Mutating a minibinder against CARD16

The target is isoform 2 of caspase recruitment domain-containing protein 16 (CARD16), taken here as this sequence: MADKVLKEKRKLFIHSMGEGTINGLLDELLQTRVLNQEEMEKVKRENATVMDKTRALIDSVIPKGAQACQICITYICEEDSYLAETLGLSAGPIPGN

The binder starts as this 79-residue helical design: MSIEELIRLTAMAMASKDEDIRRRGRRALNFFLAQGVLTLEEFNELMSYKKKYRKLSPAGSEEALVVVERVVEEVIAAQ

Backbone model:
């Protein structure tokens, strides 16, 4: 399940995330209404580094459930193929080829 | 329209050779997941269709996206 993926790979997410991708993820989560404006702004304002923003984002998304986690995975697979490869992610049925 | 039809149309948009159509299809899929329009099981079915359509390259991804985005607007209006 997607929430297990985020939990298991949390450290690798934090250390591999780029600034462009974290900003794109925050926008996607806001626009799909997984996050509201206050939650999104809190992640941005209260966390100075990309690593801290990533930590805060992952920790806010995991308790929202497997669908919210899948949205993150699907975004990364479509918009940051290098990161998706680094993390070993697939947006489709696992292990879809 | 049926959920099965929505699944196939969204998958067709996401399988498009046009980057803009793919991104808009992905945004719609993620919206449907977030709002409970699609379940994770239906998401998995959709991704299987996407893989199939990527290989077949059927025409009609732009038309599919028009329908899909209309459904997004209908869901928003119902809130």
């Amino acid at each position: 399940m997607a929430d297990k993926v985020l939990k298991e790979k949390r450290k690798l997410f934090i250390h591999s995330m780029g600034e462009g991708t974290i900003n794109g993820l925050l926008d996607e989560l806001l626009q799909t209404r997984v996050l509201n404006q206050e939650e999104m702004e809190k992640v941005k304002r209260e966390n100075a580094t990309v690593m801290d923003k990533t930590r805060a984002l992952i920790d806010s998304v995991i308790p929202k459930g497997a669908q919210a986690c899948q949205i993150c995975i699907t975004y990364i697979c479509e918009e940051d193929s290098y990161l998706a490869e680094t993390l070993g992610l697939s947006a489709g049925p696992i292990p879809g080829n | 329209m049926s959920i099965e039809e929505l699944i196939r149309l969204t998958a067709m948009a996401m399988a498009s050779k046009d980057e803009d159509i793919r991104r808009r299809g992905r945004r719609a899929l993620n919206f449907f997941l977030a709002q409970g329009v699609l379940t994770l099981e239906e998401f998995n079915e959709l991704m299987s269709y996407k893989k199939k359509y990527r290989k077949l390259s059927p025409a009609g991804s732009e038309e599919a996206l028009v329908v899909v985005e209309r459904v997004v607007e209908e869901v928003i209006a119902a809130q």

The site on the target combines acidic residues (Asp27, Glu28, Glu78 and Glu79) with an uncharged surface that includes Thr32, Ala66, Gln67, Gln70, Ile71, Thr74 and Tyr75. The binder meets it mainly with its second and third helices. All structures and rankings here come from computation, and none from experiment. Each mutant is compared with its parent, the best design so far, and residues belong to the binder unless assigned to the target.

What happens when L33Y and M47S are made together? The mutant ranks far worse. In the parent, Leu33 on helix 2 rests against target Ile71, and Met47 on helix 3 lies on target Ala91 and Gly92. Tyrosine adds bulk and serine removes nonpolar surface, so either could spoil the fit, but the mutant has no reliably predicted complex to show which.

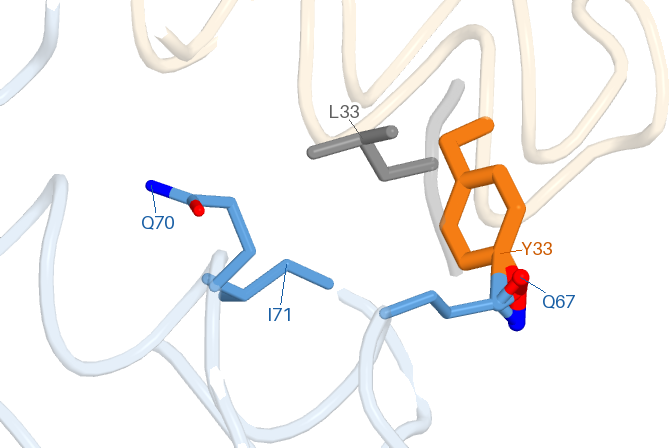
L33Y near target Gln67, Gln70 and Ile71, with the old side chain gray, the new one orange and target residues blue. Here and below, any dashes link polar atoms that lie close in one sampled model; the text counts only contacts that most of the models share.

How does N30L fare alongside M47I? It ranks far worse, and its placement on the target is uncertain. Asn30, on helix 2, hydrogen-bonds to target Glu28 while touching target Ile71. Leucine is similar in size but cannot make that bond, a plausible cost, although M47I may also contribute.

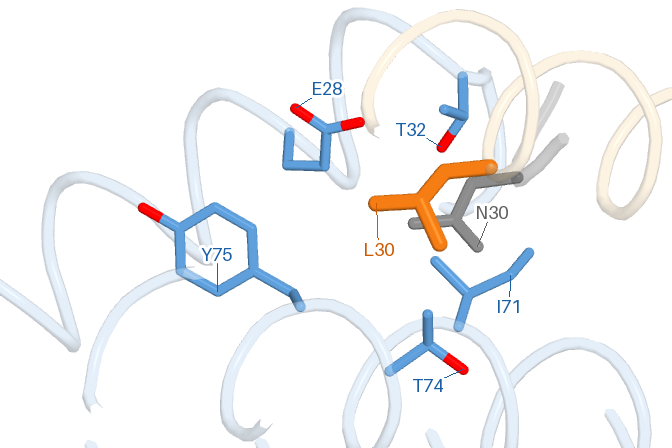
N30L among target Glu28, Thr32, Ile71, Thr74 and Tyr75.

What about R23K with N30R? This pair also ranks far worse, with no dependable model of the complex. Lysine keeps the charge that Arg23 uses to pair with target Glu79. Arginine at 30 might seem to suit target Glu28, but it is much longer than asparagine and may not fit beside target Ile71.

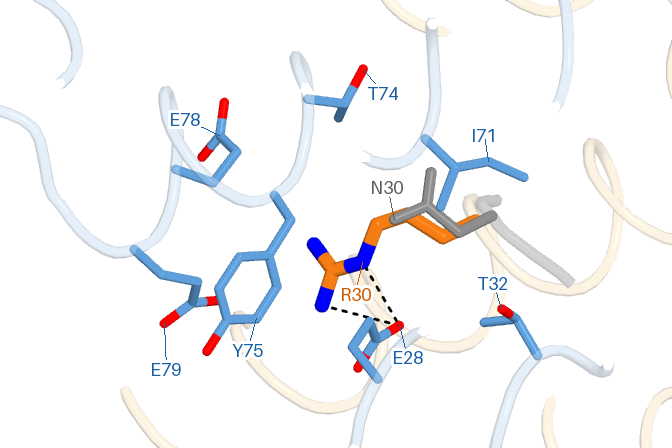
N30R with target Glu28, Ile71, Glu78 and Glu79 among the residues shown.

Where do R27H and L40I leave the design? It ranks worse. Arg27, on helix 2, forms salt bridges with target Asp27 and Glu28, whereas the shorter, mostly neutral histidine manages a hydrogen bond to target Glu28 and contact with target Gln31. On helix 3, Ile40 still touches target Gln67 and Gln70 but misses target Ala66, which leucine reaches. Arg23 also lets go of target Glu79, so several losses may add up.

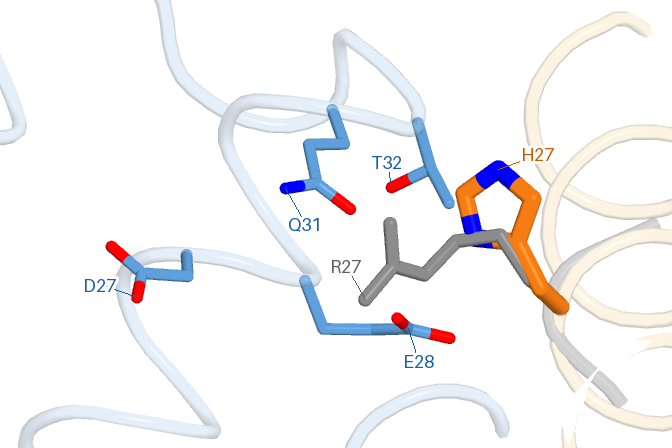
R27H beside target Asp27, Glu28, Gln31 and Thr32.

Does R23K with F31R help or hurt? The mutant ranks worse. Lys23 preserves the salt bridge to target Glu79. At position 31, a ring lying on target Thr32 gives way to an arginine that hydrogen-bonds to the backbone of target Gln31, which suggests that the new bond does not repay the lost packing.

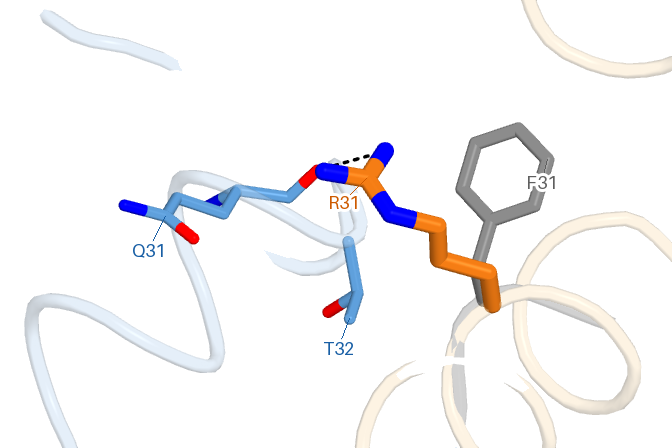
F31R next to target Gln31 and Thr32.

What if N30R accompanies F31M? The design ranks far worse and cannot be placed with confidence. Methionine is nonpolar like phenylalanine and could in principle still cover target Thr32. Suspicion falls more on replacing Asn30, with its compact link to target Glu28, though the two effects are not separated.

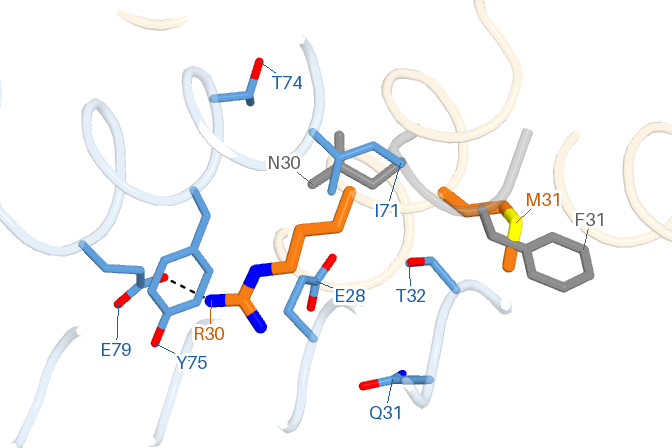
N30R and F31M facing target Glu28, Gln31, Thr32 and Ile71.

How do F31Y and T39L compare with the parent? They rank worse. Tyr31 lies on target Thr32 as phenylalanine does, and loop position 39 only grazes target Gln67 with either side chain. Elsewhere Arg23 loses its packing against target Glu79, but Leu33 gains a backbone hydrogen bond to target Gln67 and Arg54 a salt bridge to target Glu78. These contacts do not readily explain the drop.

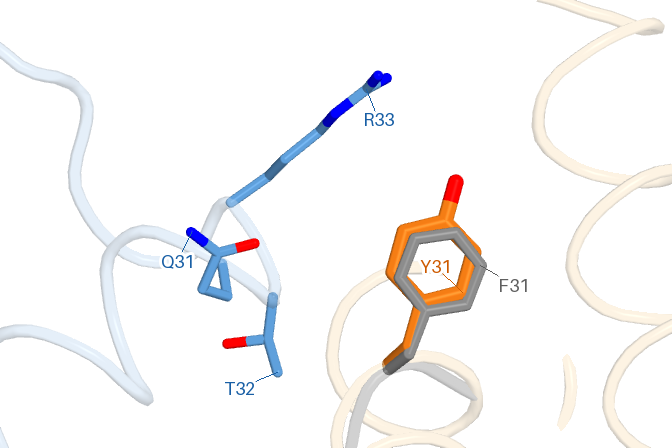
F31Y beside target Gln31, Thr32 and Arg33.

What comes of A34L with L40Q? The result ranks far worse, with no trustworthy bound arrangement. Ala34 sits against target Thr32, where leucine may be too large. Glutamine at 40 puts a polar amide where leucine covers target Ala66, Gln67 and Gln70. Either change could be responsible.

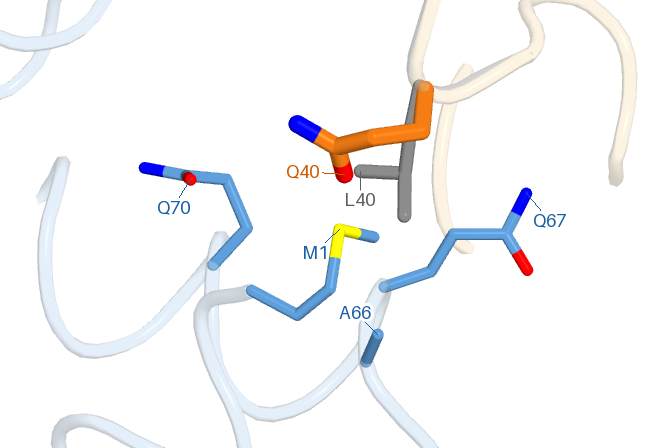
L40Q, overlaid on the parent's pose, with target Met1, Ala66, Gln67 and Gln70.

And R27N together with S48Q? This mutant ranks far worse. Asn27 hydrogen-bonds to target Glu28 and Gln31 but has no charge to sustain arginine's salt bridges, and Arg23 parts from target Glu79. Position 48 makes no lasting contact in either form. Together with the histidine mutant, this suggests that position 27 needs a long, positive side chain.

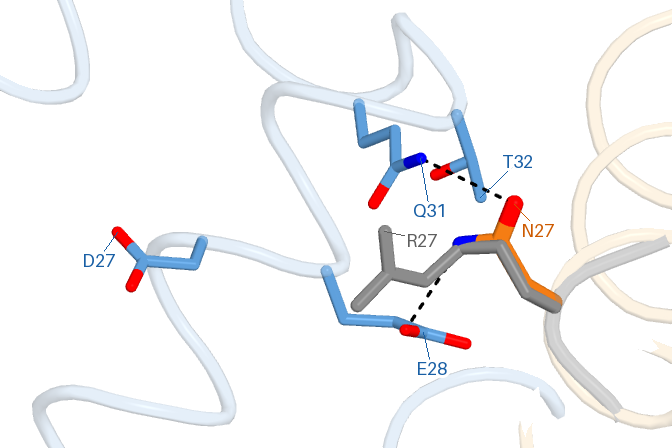
R27N facing target Asp27, Glu28, Gln31 and Thr32.

How does N30R do when its partner is N44E? It ranks far worse, and the prediction settles on no clear complex. Asn44 touches target Pro93 in the parent, and glutamate may disturb that contact. Still, N30R has now fared badly with different partners, which points toward position 30.

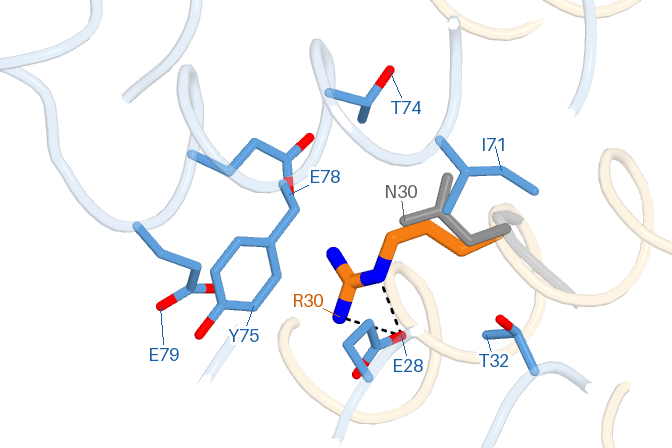
N30R amid target Glu28, Thr32, Ile71, Thr74 and Tyr75.

What do L33H and Q79Y do? Together they rank far worse, leaving the binding geometry unresolved. Histidine brings a polar ring to the spot where Leu33 meets target Ile71, while tyrosine replaces the terminal glutamine that hydrogen-bonds to target Arg33. Both rings tried at binder position 33 appear in poor mutants, but neither is tested alone.

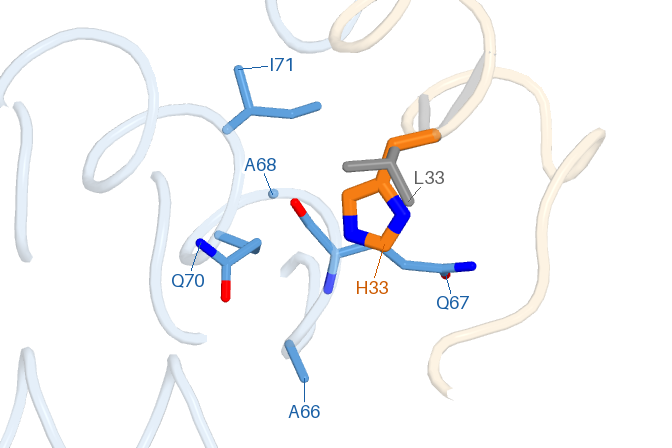
L33H, superimposed on the parent's pose, near target Gln67, Gln70 and Ile71.

What is the effect of K50R with R54I, both on helix 3? The mutant ranks better and becomes the parent. Arg50 keeps the salt bridge that lysine makes with target Glu78, and position 54 has no consistent contact before or after. Arginine's broad charged tip may pair more favorably with the carboxylate, but the contacts do not show why the ranking rises or which mutation matters.

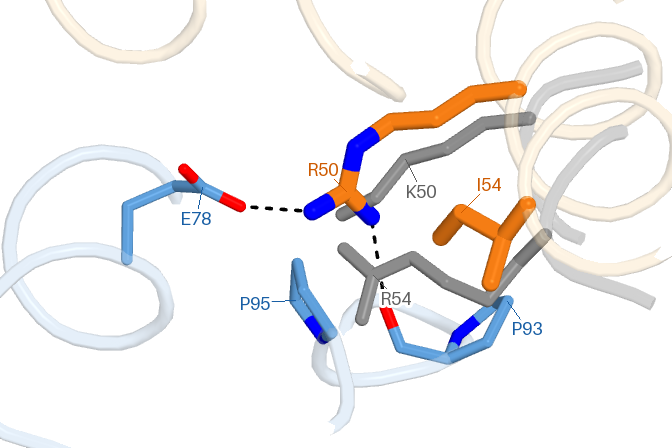
K50R and R54I with target Glu78, Pro93 and Pro95.

How does this parent respond to F43I and K51S? The mutant ranks far worse. Phe43 reaches from helix 3 to target Gln70, and isoleucine loses that contact, while position 51 has no stable partner either way. Leu33 and Met47 find new contacts, but Leu40 slips off target Ala66 and Arg23 no longer packs against target Glu79. The large ring may help seat the helix.

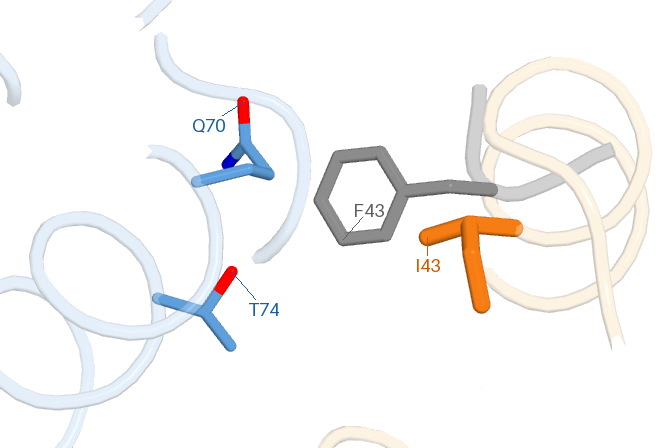
F43I opposite target Gln70 and Thr74.

What follows from R23Q and Q35M? The design ranks far worse, and no convincing complex emerges. Glutamine at 23 cannot form the salt bridge with target Glu79, and methionine at 35 lacks the amide that hydrogen-bonds to the backbone of target Thr32. Helix 2 may thus lose polar anchors at two separate points.

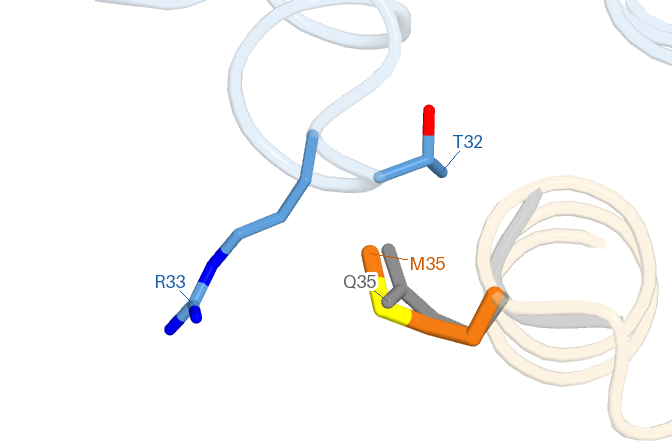
Q35M beside target Thr32 and Arg33.

Where does the pair L40M and N44D land? It ranks better, and both mutations are carried forward. Met40 lies on target Gln67 and Gln70, without leucine's contact to target Ala66. Position 44 has no persistent contact in this parent or in the mutant. Flexible, nonpolar methionine may fit the surface more comfortably, but no added contact accounts for the gain.

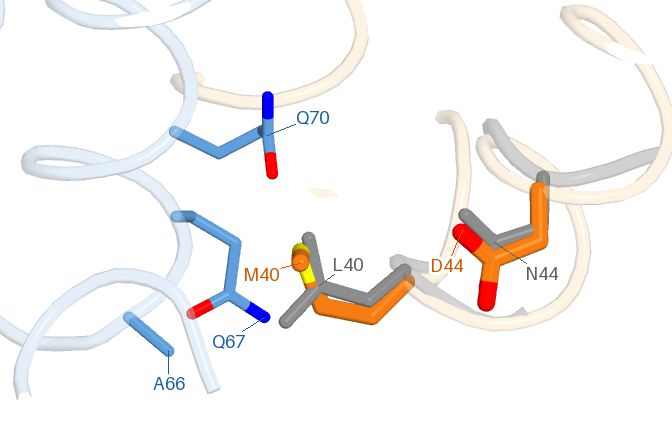
L40M and N44D shown with target Ala66, Gln67 and Gln70.

What happens with R22N and R26M on helix 2? They rank far worse. Arg26 does two jobs, packing against the target around Thr74 and Tyr75 and forming salt bridges with target Glu28 and Glu79. Methionine keeps much of the packing but neither bridge. Asn22 gives up arginine's contact with target Pro95, and Arg27 loses its bridge to target Asp27. Removing positive charge from this acidic site is the likely cost.

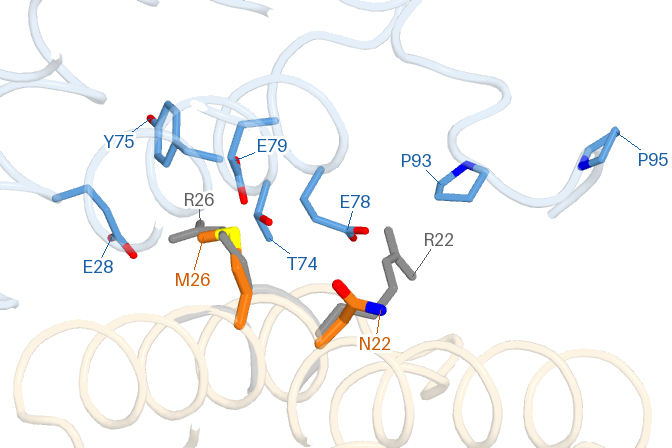
R26M and R22N near target Glu28, Tyr75, Glu78, Glu79 and Pro95.

How about N30S with I54L? The mutant ranks far worse. Ser30 still touches target Ile71 but makes no hydrogen bond to target Glu28, and Arg27 loses its bridge to target Asp27. Leu54 gains contact with target Ile94, where Ile54 only brushes target Pro93, and Arg26 adds a bridge to target Glu78, yet these do not compensate. Since serine is small, crowding alone seems unlikely to explain position 30, and asparagine's reach and bonding probably both count.

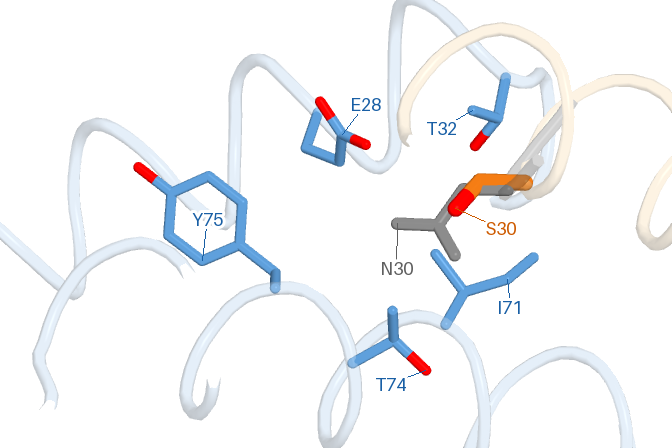
N30S among target Glu28, Thr32, Ile71, Thr74 and Tyr75.

What if N30R and M40R are combined? The design ranks far worse, with no reliable placement on the target. It gives up the asparagine that bonds to target Glu28 and puts a charge where methionine covers target Gln67 and Gln70. Extra positive charge is apparently not enough in itself, even against an acidic site.

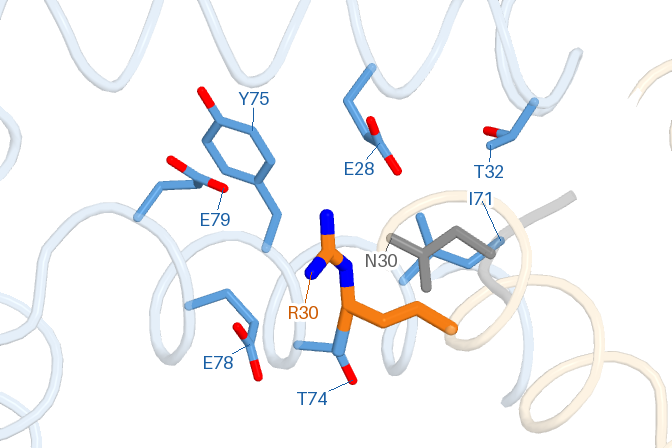
N30R shown with target Glu28, Ile71, Tyr75, Glu78 and Glu79.

What do L29A on helix 2 and E62R on helix 4 bring? The mutant ranks better and replaces the parent. Neither position holds a contact with the target before or after, but Met40 now reaches target Ala66 and Phe43 reaches target Thr74. A smaller residue at 29 may let the helices settle differently, and the charge reversal may suit the acidic target from a distance. Both explanations are inferences.

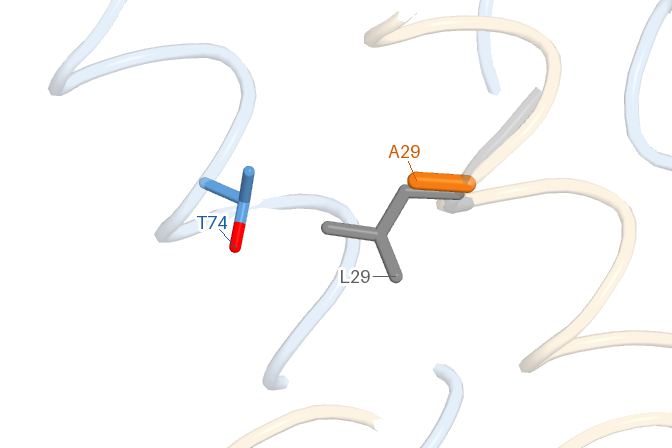
L29A with target Thr74.

This last mutant is the best design, and it ranks far better than the start, with a confidently predicted interface. It carries L29A, L40M, N44D, K50R, R54I and E62R, giving this sequence: MSIEELIRLTAMAMASKDEDIRRRGRRAANFFLAQGVLTMEEFDELMSYRKKYIKLSPAGSREALVVVERVVEEVIAAQ

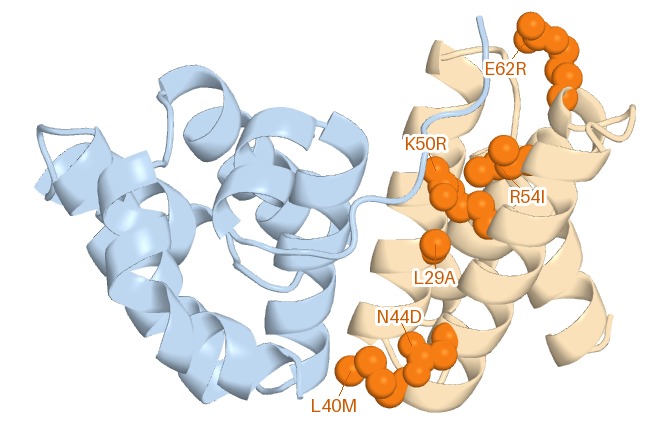
The whole final complex, with the target pale blue, the binder pale orange and side chains that differ from the start as orange spheres.

Against this target, the predictions favor long, positive side chains placed to meet particular acids: Arg23 with target Glu79, Arg26 with target Glu28 and Glu79, Arg27 with target Asp27 and Glu28, and Arg50 with target Glu78. Among these they favor asparagine at 30, bonding to target Glu28 and touching target Ile71, since every mutant with leucine, serine or arginine there ranks far worse. Gln35 and Gln79 supply further hydrogen bonds, to the backbone of target Thr32 and to target Arg33.

On the uncharged surface the predictions favor nonpolar packing, with Phe31 and a small Ala34 on target Thr32, Leu33 and Met40 over target Gln67 and Gln70, and an aromatic Phe43 against target Gln70 and Thr74. They argue against neutralizing the helix 2 arginines, replacing Asn30, putting polar side chains at 31, 33 or 40, and shrinking Phe43. Because the mutations come in pairs, these single-position preferences remain inferences. The mutants that rank better all preserve the chemistry of the main contacts, changing them conservatively or altering positions outside them.